The target was methylmalonyl-CoA epimerase, mitochondrial, from Digenea.

Target sequence: MLAKLQPLLCSFARGLSTKPWKVTGLNHVAMVVPDVEKAATFYRDTFGVQVDKPFTAEAHGVHVAFVHMGNTKIELISPIDEHSPVAKFLERNKSGGLHHICVEVDDLRGAVEGIKKKNLRFLAPEPKVGACGLPVIFMHPKDANGVLIELEASHSTEGH

Starting binder sequence: MTEEERRLVRALLNQSFNGVIVSAYDLLEDASRSEKREDVEEAKRRAREVARVTLRRLRRAISPEGQEEARKIGREVLRHLDELEREVDQ

A model of the two together, with the target as the first chain:
Amino acid sequence: MLAKLQPLLCSFARGLSTKPWKVTGLNHVAMVVPDVEKAATFYRDTFGVQVDKPFTAEAHGVHVAFVHMGNTKIELISPIDEHSPVAKFLERNKSGGLHHICVEVDDLRGAVEGIKKKNLRFLAPEPKVGACGLPVIFMHPKDANGVLIELEASHSTEGH
Amino acid sequence: MTEEERRLVRALLNQSFNGVIVSAYDLLEDASRSEKREDVEEAKRRAREVARVTLRRLRRAISPEGQEEARKIGREVLRHLDELEREVDQ
Repeated sequence: MLAKLQPLLCSFARGLSTKPWKVTGLNHVAMVVPDVEKAATFYRDTFGVQVDKPFTAEAHGVHVAFVHMGNTKIELISPIDEHSPVAKFLERNKSGGLHHICVEVDDLRGAVEGIKKKNLRFLAPEPKVGACGLPVIFMHPKDANGVLIELEASHSTEGH
Repeated sequence: MTEEERRLVRALLNQSFNGVIVSAYDLLEDASRSEKREDVEEAKRRAREVARVTLRRLRRAISPEGQEEARKIGREVLRHLDELEREVDQ
């Protein structure tokens, strides 16, 4: 009686993940507008959607409101003054406009590494934890068809 | 400072960094389309002013314990502004 030898695959001993990162959703679309209060009212009255109470993030130089669209949200942003990070956008686009999209990914570190391997750039060297408590980073718009794309981790616990 | 407060301060600093960097890119990219050299120089000056004002607002809003992290983010912002400015000059 001869037992057949089965080779063992040693690749699993290295602990490497074989799953690619993926997009898990569109977290938000950011719009710069002249007046967040008026824009919030427009969305609430016109589309009957839930709109959070506007607030001022003075340290960030903006007024903000979130419009809930069911499967994503619109982030309405207006400058508090001419020193706001979004003041120039509004000067160039006096009625307002689309500023960026935020894409959720299940593995932000893996996404950043994979995107860099394609010779695509980011506006910062590494993700930073934002106000939501999750890491975020912006792609370089010249590498993204002229669009500001923000990547955000979809949750704080990888491998849950 | 509590751990919750420390986490909030770090998040605010990080979000402001992203806002300043995106603003600087927008200013410099818009100006790079101009044939006038003074438009690029004005965009550089304005990008630095946005950074300076934003960092000042942040430092006024955070506790003494957060000042070192705010200073680190300030240096990181200036380094990235230099990189973005070099891209426009090419």

Every structure and outcome here was predicted by computer, and no binding was measured.

The first candidate carried Gly66→Asp, in the binder's third helix, where the glycine had no lasting contact with the target. The prediction left the binder about as potent as the template, at this point the starting design. The aspartate also stayed clear of the target, which probably explains the tolerance. The change was not kept.

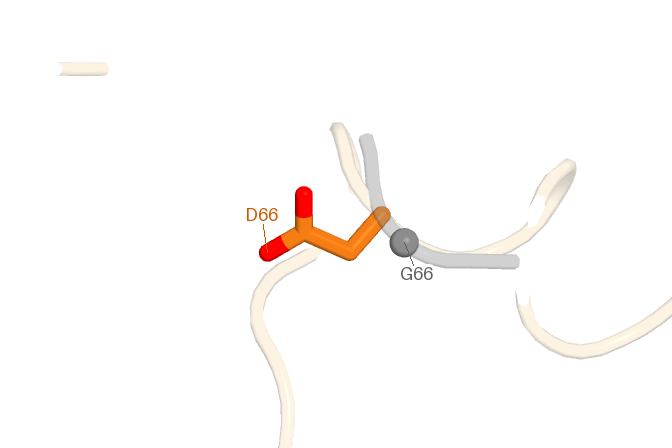
Gly66→Asp, with no target residue near enough to draw; close-ups show the old side chain in gray, the new in orange and target residues in blue. The close-ups each come from a single predicted structure, whose polar contacts are dashed; some don't hold up in repeat predictions, and the text doesn't count them.

Ile21→Asp changed a first-helix residue that lay against target Leu123. When it was put into the binder, predicted affinity fell sharply. The model could no longer place the binder reliably. Aspartate likely paid heavily for giving up water beside a hydrophobic side chain.

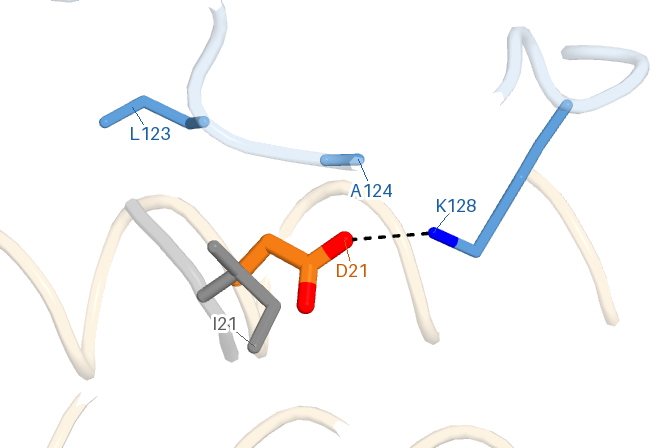
Ile21→Asp with target Leu123, Ala124 and Lys128.

Gln15→Asn + Asp30→His altered two first-helix residues: the glutamine touched target His60, and the aspartate formed a salt bridge with target Lys88. The pair was evaluated for binding, and the computed call was unfavorable. Asn15 kept His60, reached Gly130 and Ala131, and hydrogen-bonded to the Ala131 backbone, while His30 rested against Arg92. The lost charge pair may have outweighed these gains, but neither change was tested alone.

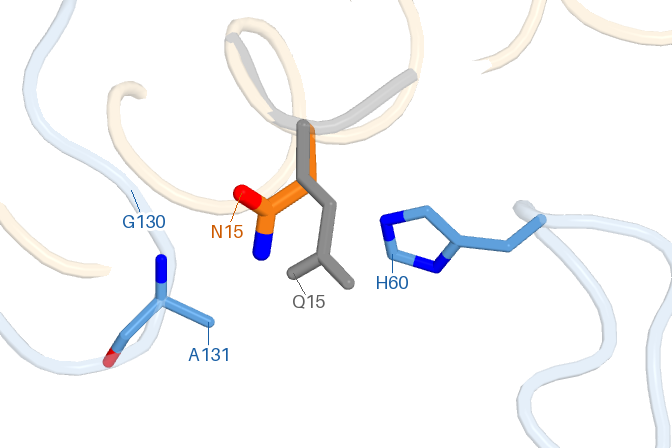
Gln15→Asn with target His60, Gly130 and Ala131.

Ser23→Lys replaced a first-helix serine that sat against target Pro85 and hydrogen-bonded to its backbone. The binder with this change was predicted to underperform the template by a wide margin. No dependable bound arrangement emerged, suggesting that a long, charged side chain could not fit where the small hydroxyl had.

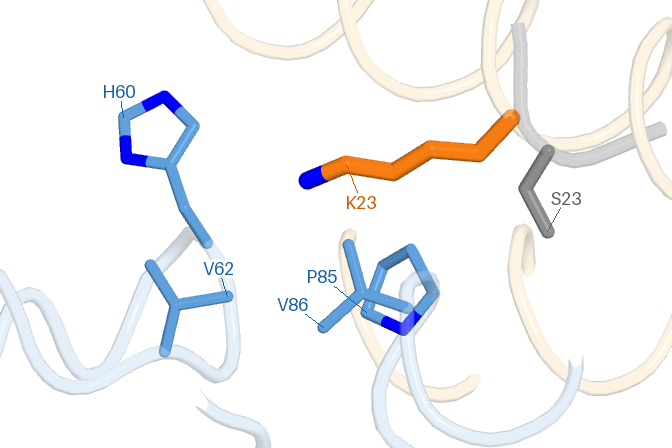
Ser23→Lys with target His60, Val62, Pro85 and Val86.

Leu58→Gln changed a second-helix residue touching target Ala59. Its modelled effect on binding was neutral. Glutamine kept that contact and added a hydrogen bond to the Ala59 backbone, while binder Leu12 lost its backbone hydrogen bond to target His60. Gain and loss may have cancelled, and the template stood.

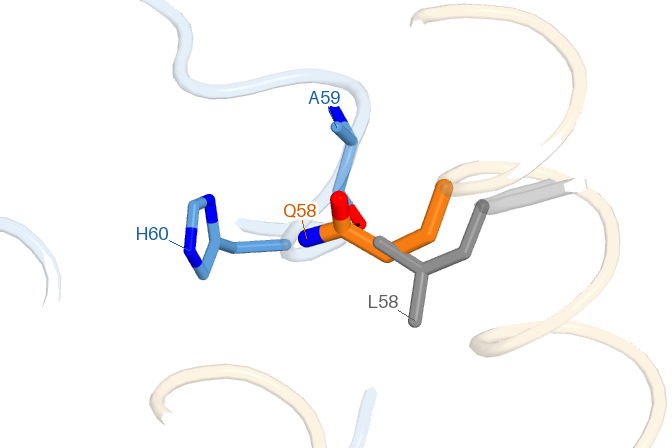
Leu58→Gln with target Ala59 and His60.

Val50→Ser, also in the second helix, replaced a side chain nestled against target Pro85. The prediction suggested a far less potent binder than the template, and the complex had no trustworthy geometry. Proline's ring offers a nonpolar surface, which the smaller, polar serine probably covered poorly.

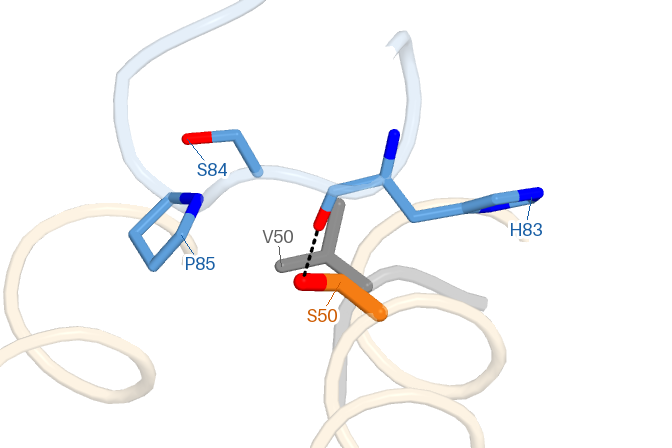
Val50→Ser with target His83, Ser84 and Pro85.

Phe17→Asp + Leu84→Arg paired a first-helix residue that leaned on target Ala124 and Lys128 with a third-helix residue that had no persistent target contact. With both in the binder, predicted affinity fell. Asp17 formed a salt bridge with Lys128 but lost Ala124, and Arg84 stayed out of contact. Binder Gln15 gained target Ala131, while Leu12 lost its hydrogen bond to target His60 and Leu58 left target Ala59. An exposed charge pair may have been a poor trade for the aromatic ring, though Arg84 could also have disturbed the binder's fold.

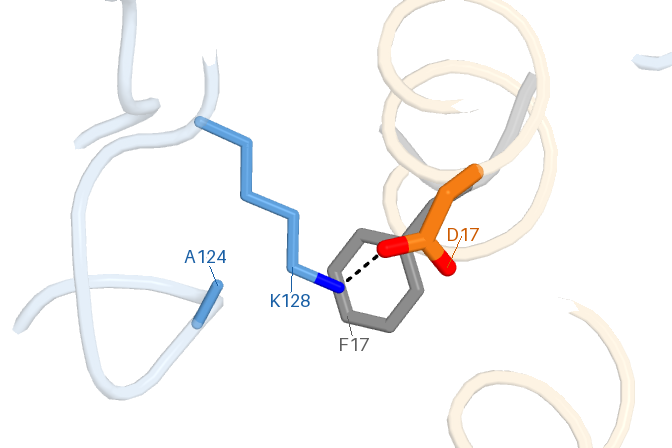
Phe17→Asp with target Ala124 and Lys128.

Leu12→Met + Thr54→Ser came next. Leu12, in the first helix, touched target His60 and made a backbone hydrogen bond with it; Thr54, in the second, only grazed target Ala59, His83 and Pro85. The computed verdict on binding was favorable, and this candidate became the template. Met12 kept the hydrogen bond but not the packing, Ser54 brushed just Ala59 and Pro85, and binder Leu58 lost Ala59. These contacts did not explain the gain, and neither change could be credited alone.

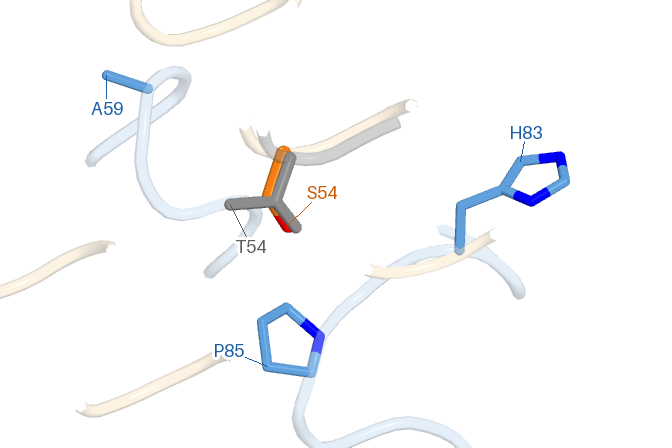
Thr54→Ser with target Ala59, His83 and Pro85.

Glu29→Leu replaced a first-helix residue that formed a salt bridge with target Lys142. This binder was predicted to underperform the template. Leucine still touched Lys142, and binder Tyr25 gained a hydrogen bond to target His140, while binder Asp30 stopped packing against target Lys88. Nonpolar contact with the lysine apparently could not replace pairing with its charge.

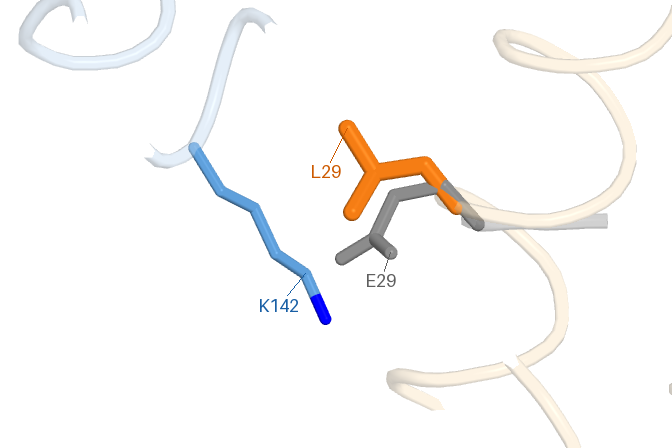
Glu29→Leu with target Lys142.

Leu27→Gly removed a first-helix side chain that lay along target Lys88. The predicted effect on binding was negative. Glycine made no lasting contact, binder Asp30 gave up Lys88 and its salt bridge for contact with target Arg92, and binder His80 lost target Ala124. Leucine had probably covered the lysine's hydrocarbon stem, and glycine may also have loosened the helix.

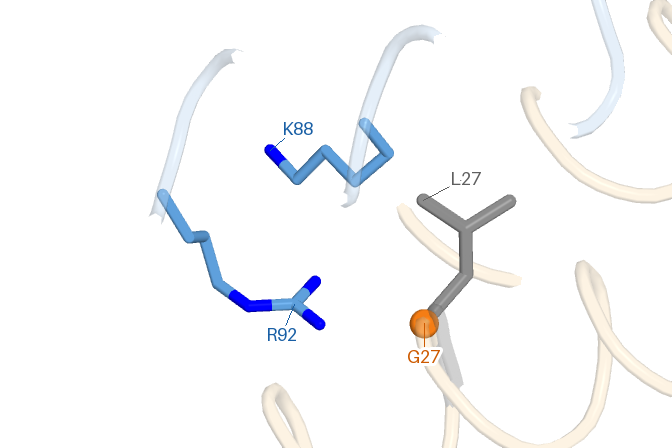
Leu27→Gly with target Lys88 and Arg92.

Val53→Glu changed a second-helix residue resting against target His83. By the model's estimate, it made the binder much less potent than the template. Glutamate still touched His83, and binder Asp30 no longer packed against target Lys88. Such small shifts hardly explained so large a drop; the cost may have come from partly burying a charge.

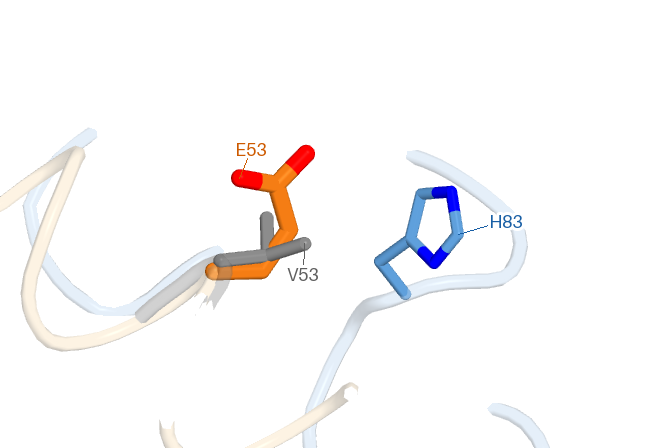
Val53→Glu with target His83.

Gly19→Met added a side chain in the first helix, where glycine had only skimmed target Pro85. With it in the binder, predicted affinity rose, and the candidate became the template. Methionine reached target His60, Val62 and Pro85, although binder Asp30 lost its packing with target Lys88. The flexible, nonpolar side chain likely filled space that glycine had left empty, and it may have steadied the helix too.

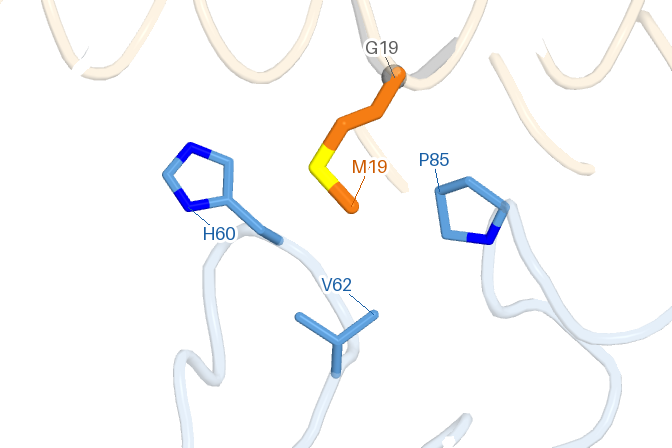
Gly19→Met with target His60, Val62 and Pro85.

Arg10→Leu changed a first-helix residue in marginal contact with target Val129. The computed call on binding was neutral, so the template stayed. Leucine met target Cys132, binder Phe17 and Glu76 gained target Pro127, and binder Ile21 gained target Ala124. Meanwhile, binder Asn14 lost target Lys128 and Val129, including its backbone hydrogen bond to the latter. The interface seemed to have traded contacts of similar worth.

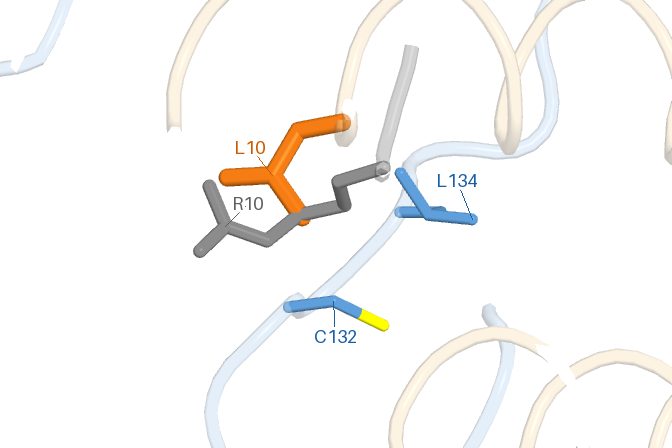
Arg10→Leu with target Cys132 and Leu134.

Arg57→Met replaced a second-helix residue that touched target Ala59 and Ile80 and formed a salt bridge with Asp81. The resulting binder was predicted to fall far short of the template, and its position on the target became uncertain. Methionine offered a long nonpolar chain but no charge, which pointed to the Asp81 pairing as an important anchor.

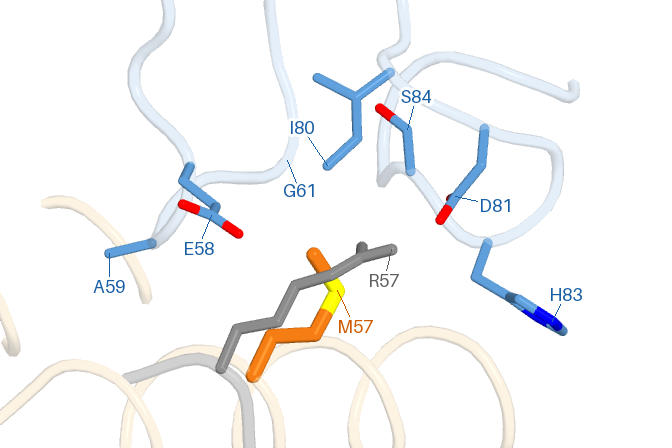
Arg57→Met with target Glu58, Ala59, Gly61, Ile80, Asp81, His83 and Ser84.

Asn14→Gly removed a first-helix side chain that touched target Lys128 and Val129 and hydrogen-bonded to the Val129 backbone. The modelled effect on binding was positive, and this became the template. Glycine scarcely reached either residue, but binder Arg10 now lay against target Val129, Ala11 met target Ala131, and Ser16 hydrogen-bonded to target His60. Binder Asp30 lost its salt bridge to target Lys88, and His80 lost target Ala124. Removing bulk may have let this end of the helix settle closer.

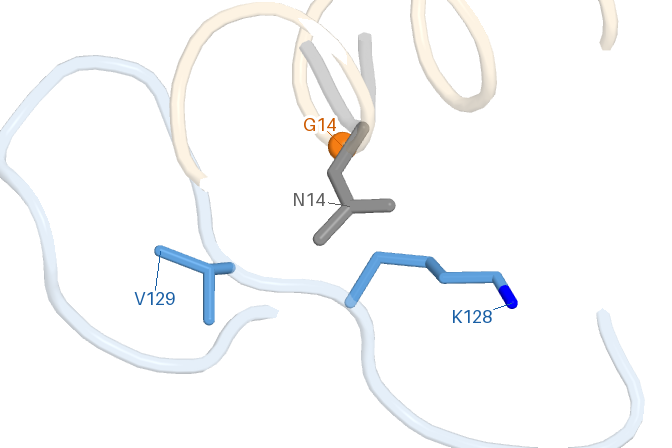
Asn14→Gly with target Lys128 and Val129.

Phe17→Trp + Tyr25→Val changed two first-helix aromatics: Phe17 touched target Ala124 and Lys128, and Tyr25 touched target Leu123, His140 and Pro141. The prediction made this binder about as potent as the template, and the pair was not kept. Trp17 added Leu123, while Val25 held Leu123 and Pro141 but lost His140. Binder Glu29 gained packing with target His140 and Lys142, and Ile21 lost Leu123. The larger ring may have offset the smaller side chain, though their separate effects remained unknown.

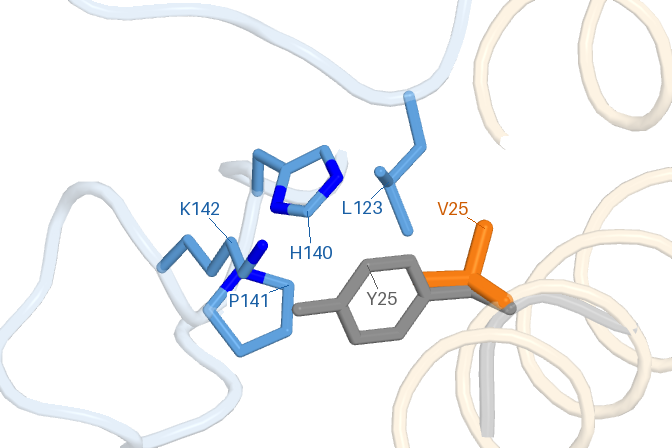
Tyr25→Val with target Leu123, His140, Pro141 and Lys142.

The best design overall carried Leu12→Met + Asn14→Gly + Gly19→Met + Thr54→Ser. It was predicted to bind far better than the starting design, with a confidently modelled interface.

Final binder sequence: MTEEERRLVRAMLGQSFNMVIVSAYDLLEDASRSEKREDVEEAKRRAREVARVSLRRLRRAISPEGQEEARKIGREVLRHLDELEREVDQ

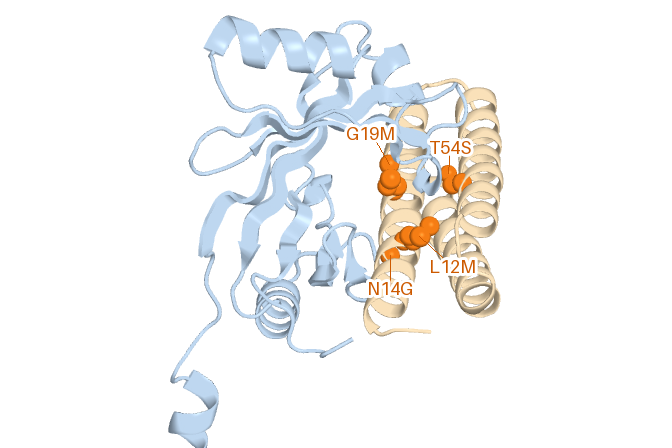
The final complex, with the target in pale blue, the binder in pale orange and side chains that differ from the start as orange spheres.

Taken together, the predictions favored a binder whose first two helices closed around target Pro85 and its neighbors. That meant a small hydrogen-bonding residue at binder position 23 and nonpolar side chains at 19, 50 and 53, with methionine at 19 also reaching target His60 and Val62. They favored hydrophobic residues at binder position 21, facing target Leu123, and at 27, along target Lys88. An aromatic at 17 was present in all the best designs, though never tested alone. Binder Asn18 and Val22 covered target Phe138 but were never varied.

Charge was favored where it had a suitable partner, notably binder Arg57 with target Asp81 and binder Glu29 with target Lys142. Near target Lys128 and Val129, glycine at binder position 14 was preferred to asparagine, even at the price of a hydrogen bond, while positions 10, 58 and 66 tolerated the changes tried. Above all, the predictions argued against acids at binder positions 21 and 53, a long charged side chain at 23, a small polar one at 50, and removal of the positive charge at 57.